Scientist: The target is an AsnC family transcriptional regulator from Variovorax: MSTDALAFCLDLGRAHASLTLKLDDDLGAFHGLNFADFTLLYMLLRAEQGRMPMVELARTLGLSMSALIRKMVLLEKTGLAERVEGSGNDTRRHAALRSGGRQLVRDAVTTVEAHCKEAVRCVDQRQLADAHELLRAL

The starting design is a 90-residue minibinder: VEDLKRQYRLIETLVKEFVAGGGEDRAALRRIKDLGRDFQYDFLVARAEAERDGSPEGRRAVAELDELKPRFKATLAEFKQGIAEAARRN

Folding the sequences together gives this model.
């Protein structure tokens, strides 16, 4: 059976959905998050000063700007993140992590890491490295 | 705040019954997860609203919510431990 682009993309979609379902269940139960919001907040946690331009965040997450804005409205409602004006040499609008969001993400990382380790537990280290390189190229 | 305290007490009761029963009641496990998710979302919204309010009532609400949080976190830890113990038996 040959592997083609369609088959690969469909399997990628299924694998992502399967992992997301498991993560959403535990992130919800133990942290009140879903995986999509965890990912956004984690990007901000890793960003310098806990903030990054909205346009860069949308691109990194694969979201339209309108989808990102809708997500930010909800994250502002829960006090986890906020939109801020740019300053200094960068005047672009930024998404910024709030202290409550920082604490929540730090707590949630352990839950996410446990699921990720389990998901790849039986994957050969060489296979994992090759797959990671492939995903980064997409 | 009063609604959140009631939700917490229900979740606490369900967790204690779940753990006492050996952590094997899958319907209870599902129910606790769903209630926990709803409680945590409502908690975050309530706290953010009370903090933004800034009035004496808002500050009192924040204090009450901050007192409730560690108790809920302890209940979640008990729940998680019950799940892990049941998994080791299987």
């Amino acid at each position: 059976m040959s592997t083609d682009a369609l088959a690969f993309c469909l399997d990628l979609g299924r694998a992502h959905a399967s992992l997301t379902l498991k993560l959403d269940d535990d992130l919800g139960a133990f942290h009140g998050l879903n995986f999509a919001d965890f990912t956004l907040l984690y990007m901000l946690l890793r960003a310098e000063q806990g903030r990054m331009p909205m346009v860069e965040l949308a691109r990194t997450l694969g979201l339209s700007m309108s989808a990102l804005i809708r997500k930010m409205v909800l994250l502002e409602k829960t006090g986890l993140a906020e939109r801020v004006e740019g300053s200094g040499n960068d005047t672009r609008r930024h998404a910024a992590l709030r202290s409550g969001g920082r604490q929540l993400v730090r707590d949630a990382v352990t839950t996410v890491e446990a699921h990720c380790k389990e998901a790849v537990r039986c994957v050969d280290q060489r296979q994992l490295a090759d797959a990671h390189e492939l995903l980064r190229a997409l | 705040v009063e609604d959140l305290k009631r939700q917490y007490r229900l979740i606490e009761t369900l967790v204690k019954e779940f753990v006492a029963g050996g952590g094997e009641d899958r319907a209870a496990l599902r129910r606790i997860k769903d209630l926990g998710r709803d409680f945590q979302y409502d908690f975050l919204v309530a706290r953010a609203e009370a903090e933004r309010d800034g009035s004496p009532e808002g500050r009192r609400a924040v204090a009450e919510l901050d007192e409730l949080k560690p108790r809920f976190k302890a209940t979640l830890a008990e729940f998680k431990q019950g799940i892990a113990e049941a998994a080791r038996r299987n």

Where do they meet?

Colleague: The binder's second helix runs along the target. Its Arg30 and Lys33 form salt bridges with target Asp25, and Lys33 also with Asp26. Its middle lies against target Gly28 to Gly32, and its later turns against Lys77, Thr78 and Leu80. The binder's third helix covers target Phe30. All structures and outcomes here are computed, with rankings drawn from predicted interfaces rather than measured affinities.

Scientist: What happens with p.Arg37His and p.Lys73Arg in the binder? Arg37 rests against target Gly28, and Lys73 grazes target Asp107.

Colleague: That design ranks lower, so the starting design remains the current lead. His37 still meets Gly28 and Arg73 forms a salt bridge with Asp107, but binder Gln40 loses its hydrogen bond to the target's Ala29 backbone. That loss may matter, though neither change can be blamed separately.

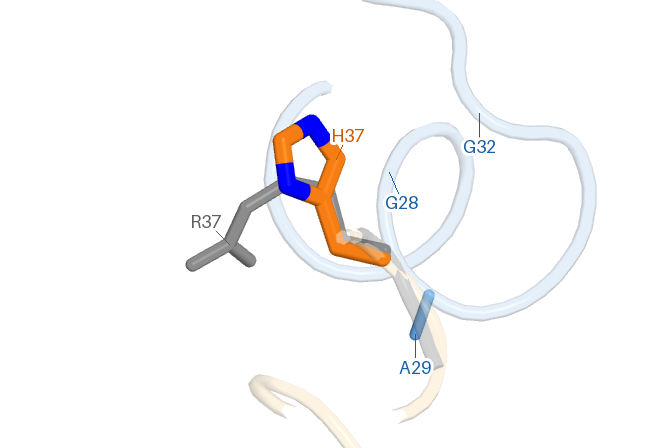
The change p.Arg37His near target Gly28, Ala29 and Gly32, with the old side chain gray, the new one orange and target residues blue. Throughout, dashed lines are the polar contacts of just the one model drawn; the description keeps to bonds found in a majority of the models.

Scientist: Binder Val45 sits against target Lys77. How does p.Val45Leu fare?

Colleague: Predicted binding is much weaker, and the change is dropped. No reliable bound arrangement emerges. Leucine is just as nonpolar but reaches farther, so this spot may suit valine's compact shape.

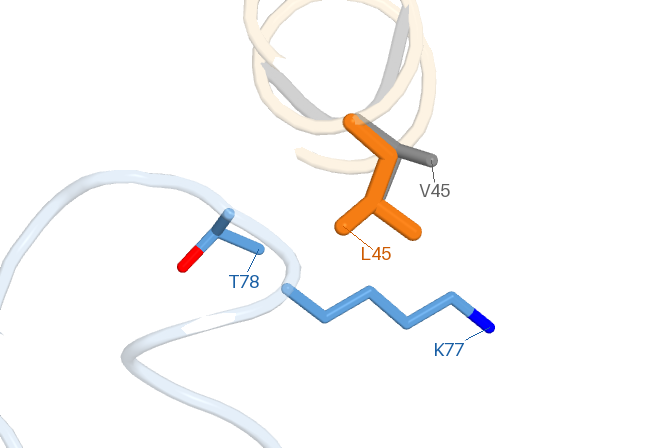
The change p.Val45Leu, overlaid on the earlier pose beside target Lys77 and Thr78.

Scientist: And p.Ala48Arg with p.Gly82Ala? Ala48 touches target Thr78, while Gly82 has no lasting target contact.

Colleague: The modelled interaction gets stronger, making this the current lead. Arg48 spreads across target Lys77, Thr78 and Gly79, despite approaching the like-charged Arg98. Ala82 stays off the target. Binder Glu51 now pairs with Arg98, and binder Arg37 gains a salt bridge and backbone hydrogen bond with target Asp25. The broader contact could explain the gain.

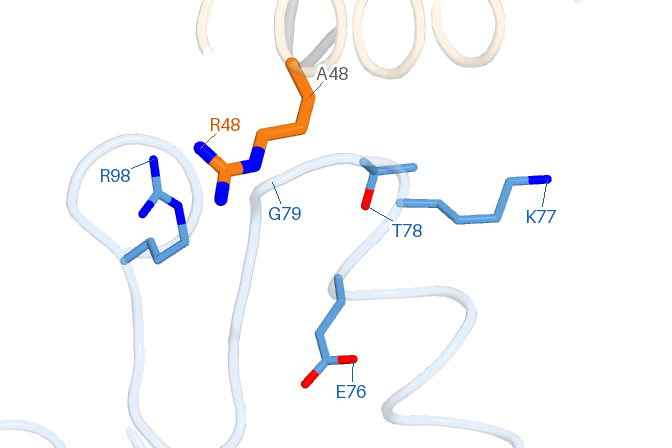
The change p.Ala48Arg beside target Lys77, Thr78, Gly79 and Arg98.

Scientist: What about p.Arg48Ala, removing the side chain that spans those three target residues while keeping Ala82?

Colleague: The predicted effect is negative, so Arg48 stays. Ala48 reaches only Thr78, although binder Val45 regains contact with target Lys77. In this background, arginine's extra reach seems to outweigh any repulsion from Arg98.

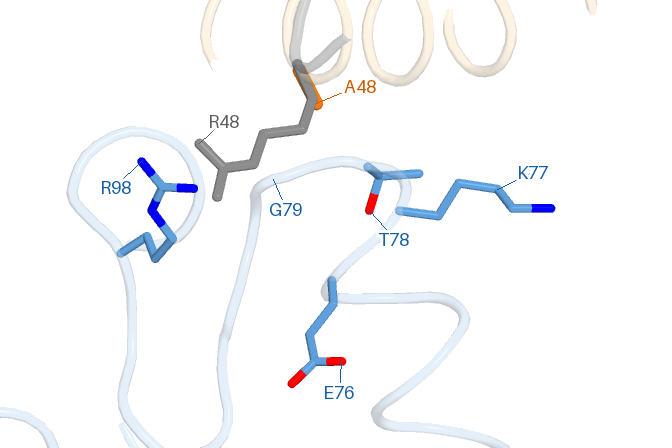
The change p.Arg48Ala beside target Lys77, Thr78, Gly79 and Arg98.

Scientist: Binder Arg37 engages both the charge and backbone of target Asp25 and lies against Gly28. What does p.Arg37Tyr do?

Colleague: It is predicted to weaken binding greatly and is discarded. The model cannot place this binder with confidence. Tyrosine cannot make the salt bridge, and its rigid ring may fit poorly where a flexible chain lay.

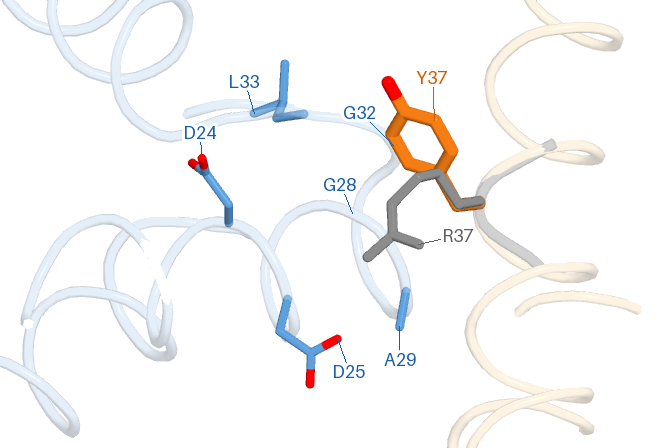
The change p.Arg37Tyr, overlaid on the earlier pose near target Asp24, Asp25 and Gly28.

Scientist: Then p.Gln40Trp? Gln40 hydrogen-bonds to the target's Ala29 backbone and contacts His31 and Gly32.

Colleague: This design ranks higher and becomes the current lead. Trp40 keeps those contacts and adds both packing and a backbone hydrogen bond with target Phe30. Binder Arg37 also bonds to the target's Asp24 backbone. Tryptophan probably suits this stretch because it covers more surface while still offering a hydrogen-bond donor.

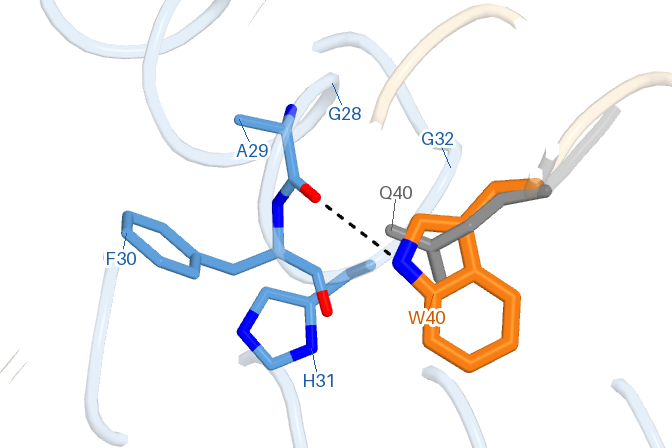
The change p.Gln40Trp beside target Ala29, Phe30, His31 and Gly32.

Scientist: Take p.Arg30Lys, p.Gly36Asn and p.Leu44Lys together. On the target, Arg30 pairs with Asp25, Gly36 skims Gly28 and Ala29, and Leu44 lies against Thr78 and Leu80.

Colleague: Predicted binding is about the same, and the current lead stands. Asn36 nestles against Ala29 and bonds to its backbone. Lys44 keeps leucine's contacts and adds a bond to the target's Gly32 backbone. However, Lys30 no longer holds Asp25, and the backbone bonds from binder Arg37 to Asp24 and Trp40 to Phe30 disappear. Gains and losses may cancel.

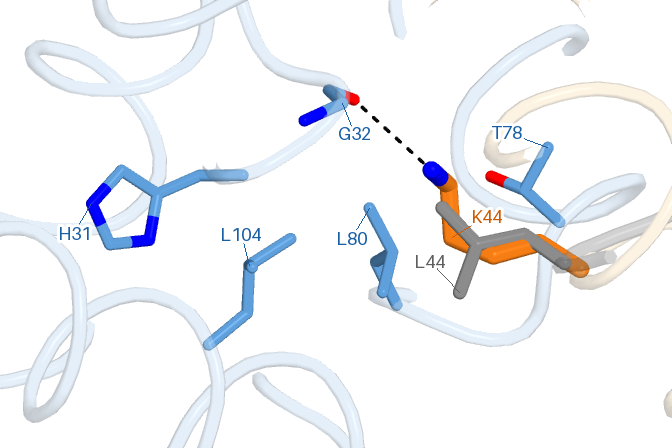
The change p.Leu44Lys near target Gly32, Thr78 and Leu80.

Scientist: How about p.Arg37Ile, p.Trp40Ser and p.Phe79Tyr? Arg37 contacts target Asp24, Asp25 and Gly28, Trp40 covers Ala29 to Gly32, and Phe79 meets Phe30.

Colleague: The modelled interaction gets far weaker, with no dependable pose, so none is kept. Losing arginine's charge and tryptophan's broad ring together is a plausible cause. The effect of tyrosine's added hydroxyl cannot be separated out.

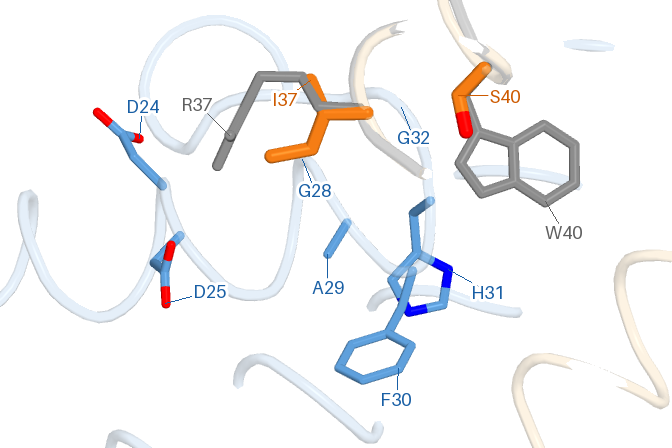
The changes p.Trp40Ser and p.Arg37Ile, overlaid on the earlier pose near target Asp24, Asp25 and Gly28 to Gly32.

Scientist: Binder Lys80 also leans on target Phe30. What comes of p.Lys80Val?

Colleague: The design ranks lower and is set aside. Val80 still touches Phe30, so the contacts don't explain it. One possibility is that valine, branched close to the backbone, sits less comfortably in this helix.

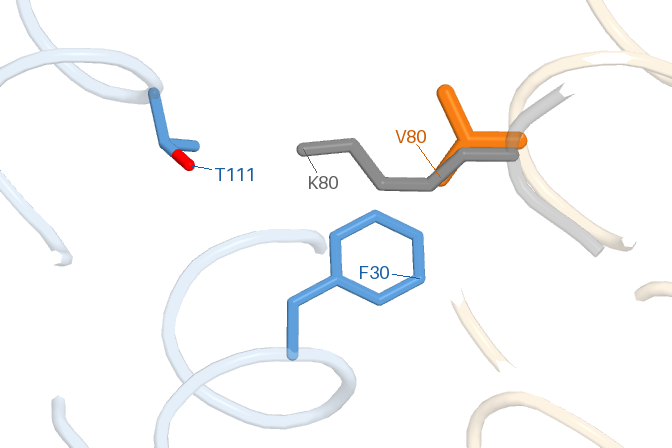
The change p.Lys80Val near target Phe30 and Thr111.

Scientist: What of p.Arg30His, p.Glu51Met and p.Phe79Trp? Arg30 and Glu51 pair with target Asp25 and Arg98 respectively, and Phe79 contacts target Phe30.

Colleague: The predicted effect is strongly negative, leaving the current lead in place. No trustworthy complex appears. The changes remove charges from both ends of the interface and enlarge a ring beside Phe30, and any of these could contribute.

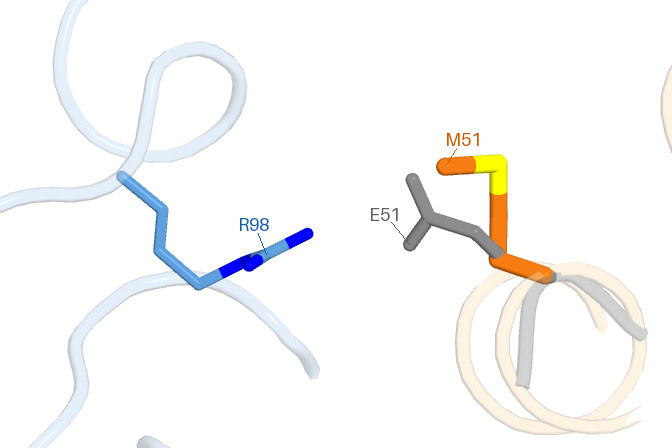
The change p.Glu51Met, overlaid on the earlier pose beside target Arg98.

Scientist: Consider p.Lys33Asn, p.Gly36Phe and p.Leu44Ile. Lys33 bridges target Asp25 and Asp26 and touches Ala29, Gly36 brushes Gly28 and Ala29, and Leu44 meets Thr78 and Leu80.

Colleague: This one ranks far lower and is not adopted. Its placement on the target is uncertain. Asparagine cannot replace lysine's salt bridges, phenylalanine may crowd the target backbone, and isoleucine reshapes a packing contact, but their shares are unknown.

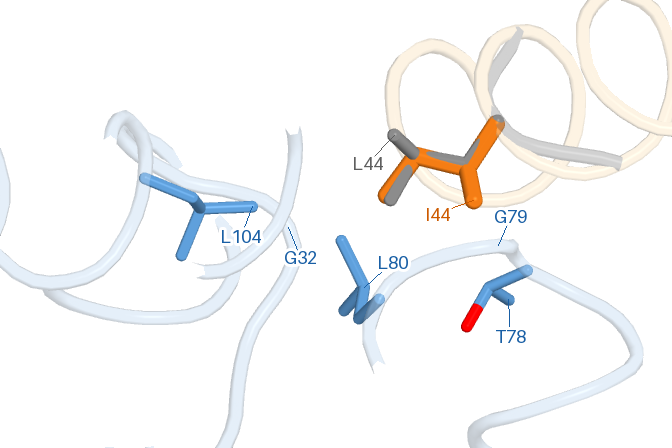
The change p.Leu44Ile, overlaid on the earlier pose near target Thr78, Leu80 and Leu104.

Scientist: And p.Gly36Asn, p.Arg48Ala and p.Lys80Ala? Gly36 has only that glancing contact, Arg48 lies on target Thr78 and Gly79 near Arg98, and Lys80 touches target Phe30.

Colleague: Predicted binding is stronger, and all three enter the current lead. Asn36 again packs against target Ala29 and bonds to its backbone. Ala48 keeps Thr78 and Ala80 keeps Phe30, although the backbone bonds from binder Arg37 to Asp24 and Trp40 to Phe30 are lost. Since p.Arg48Ala alone ranks lower in an earlier background, the benefit may come from its companions or from the combination.

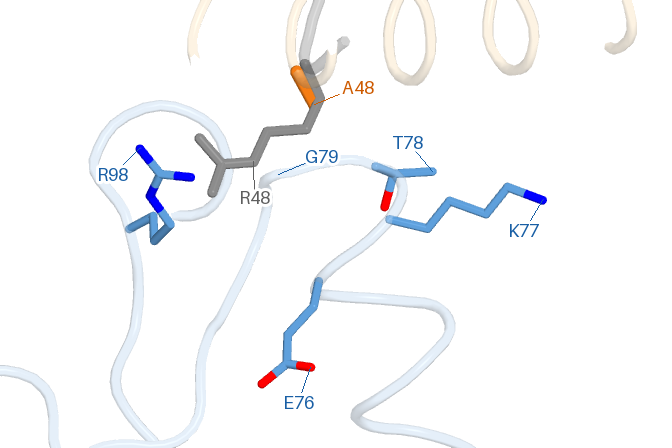
The change p.Arg48Ala near target Lys77, Thr78, Gly79 and Arg98.

Scientist: With binder Val45 against target Lys77, what does p.Val45Glu give?

Colleague: It is predicted to weaken binding, so valine stays. Glu45 only skims Lys77 and Thr78, forming no salt bridge. Binder Trp40 recovers its bond to target Phe30, but binder Tyr41 leaves Thr78 and Glu51 loses Arg98. As with leucine, a longer side chain seems to disturb the fit here.

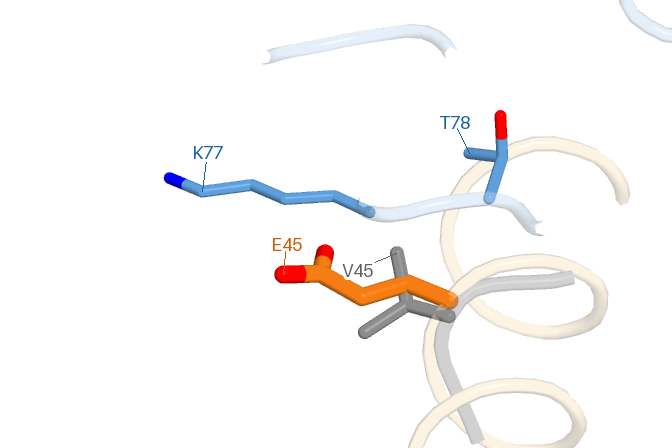
The change p.Val45Glu beside target Lys77 and Thr78.

Scientist: How do p.Asn36Met and p.Arg52Tyr fare? Asn36 touches and hydrogen-bonds to target Ala29, while Arg52 just reaches target Glu76 and Lys77.

Colleague: The modelled interaction gets much weaker, and both are dropped. Met36 touches Ala29 without the hydrogen bond, and Tyr52 makes no consistent contact. Losing a polar link to the backbone is a likely factor, though the change at 52 could matter too.

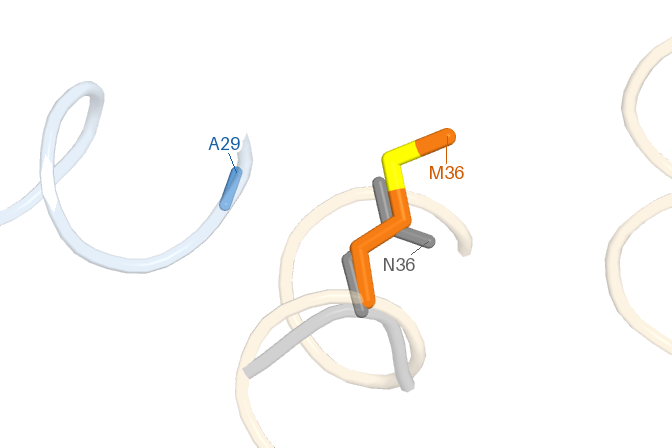
The change p.Asn36Met beside target Ala29.

Scientist: What about p.Lys33Gln, p.Lys73Ile and p.Leu76Gln? Lys33 holds target Asp25, Asp26 and Ala29, Lys73 now pairs with target Asp107, and Leu76 rests on target Phe30.

Colleague: Predicted binding is far weaker, so the current lead holds. The binder shifts: Gln33 scarcely reaches Asp25, Ile73 meets Phe30, and Gln76 touches Ala29 and Phe30. Binder Arg30 loses Asp25, and Asn36 loses Ala29. The two lysines may help hold the helices in position through their charge pairs.

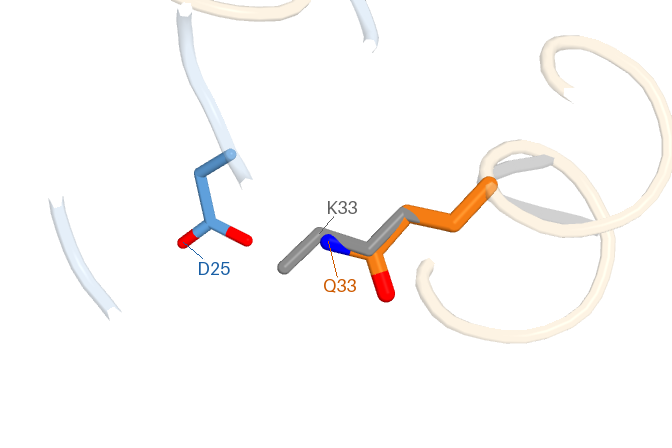
The change p.Lys33Gln beside target Asp25, with the old binder overlaid on the new pose.

Scientist: Then p.Arg30Gln, p.Tyr41Gln and p.Leu44Asn? Arg30 pairs with target Asp25, Tyr41 and Leu44 both contact target Thr78, and Leu44 also reaches Leu104.

Colleague: The design ranks much lower and is discarded. Gln30 only grazes Asp25, Gln41 has no stable contact, and Asn44 merely brushes target Gly32. These amides apparently replace neither the charge pair nor the nonpolar packing around Thr78.

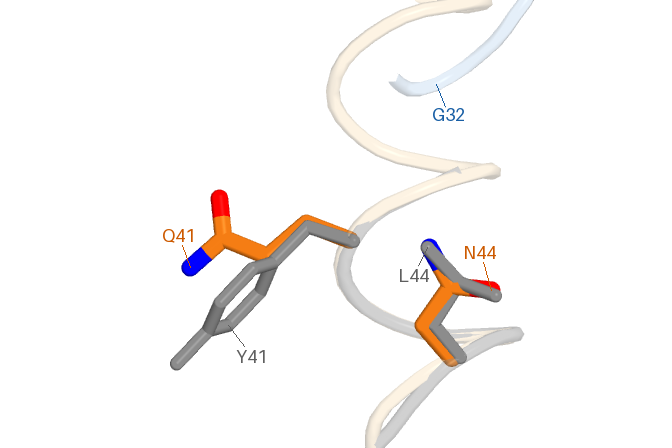
The changes p.Leu44Asn and p.Tyr41Gln near target Gly32, with the old binder overlaid on the new pose.

Scientist: And p.Lys69Arg with p.Ala80Gly? Lys69 makes no lasting target contact, and Ala80 sits against target Phe30.

Colleague: The predicted effect is roughly neutral, and neither is carried forward. Arg69 also stays off the target, Gly80 hardly reaches Phe30, and binder Trp40 loses its bond to target Ala29. Position 80 may therefore contribute little through packing.

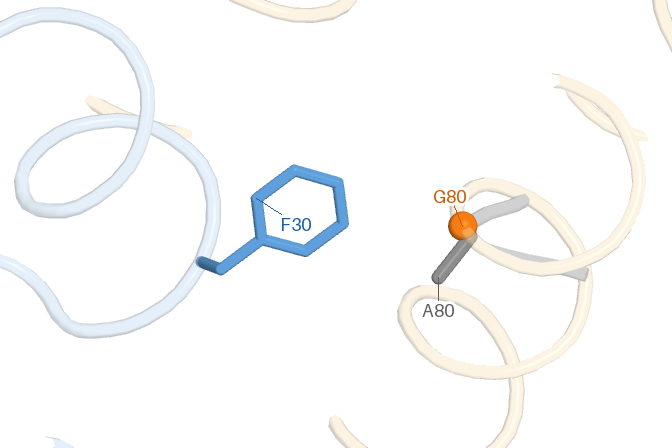
The change p.Ala80Gly beside target Phe30.

Scientist: Which design is best overall?

Colleague: The one carrying p.Gly36Asn, p.Gln40Trp, p.Lys80Ala and p.Gly82Ala, with position 48 back at alanine. It ranks far higher than the start, and its predicted interface is confident. Its sequence is: VEDLKRQYRLIETLVKEFVAGGGEDRAALRRIKDLNRDFWYDFLVARAEAERDGSPEGRRAVAELDELKPRFKATLAEFAQAIAEAARRN

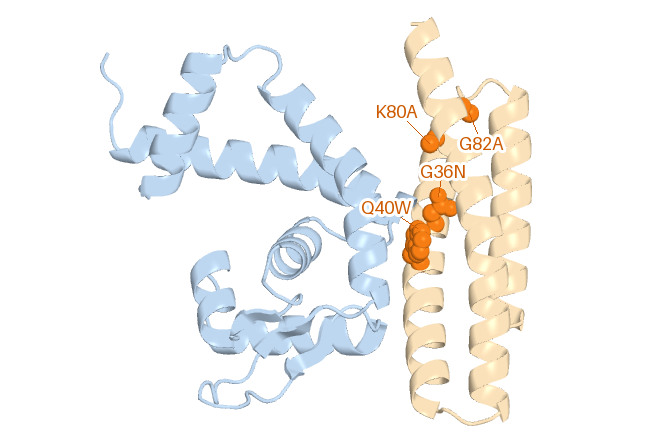
The final complex, with the target pale blue, the binder pale orange and side chains that differ from the start as orange spheres.

Scientist: So what does this target want from a binder?

Colleague: The predictions favor positive side chains facing its acidic patch: binder Arg30, Lys33 and Arg37 around target Asp25 and Asp26. Binder Glu51 and Lys73 add charge pairs with target Arg98 and Asp107. In the middle, they favor Trp40, covering target Phe30 to Gly32 and Leu104, with Asn36 alongside, both bonding to the target's Ala29 backbone. Binder Tyr41, Leu44 and a compact Val45 pack around target Lys77 and Thr78, while Leu76 and Phe79 cover target Phe30. Position 48 can be alanine or arginine depending on background, and 80 tolerates alanine or glycine.

The clearest things to avoid, each seen as a single change, are tyrosine at 37, leucine or glutamate at 45, and valine at 80. Combined changes also caution against stripping the charge pairs, putting large nonpolar residues at 36, shrinking Trp40, or placing amides at 41 and 44.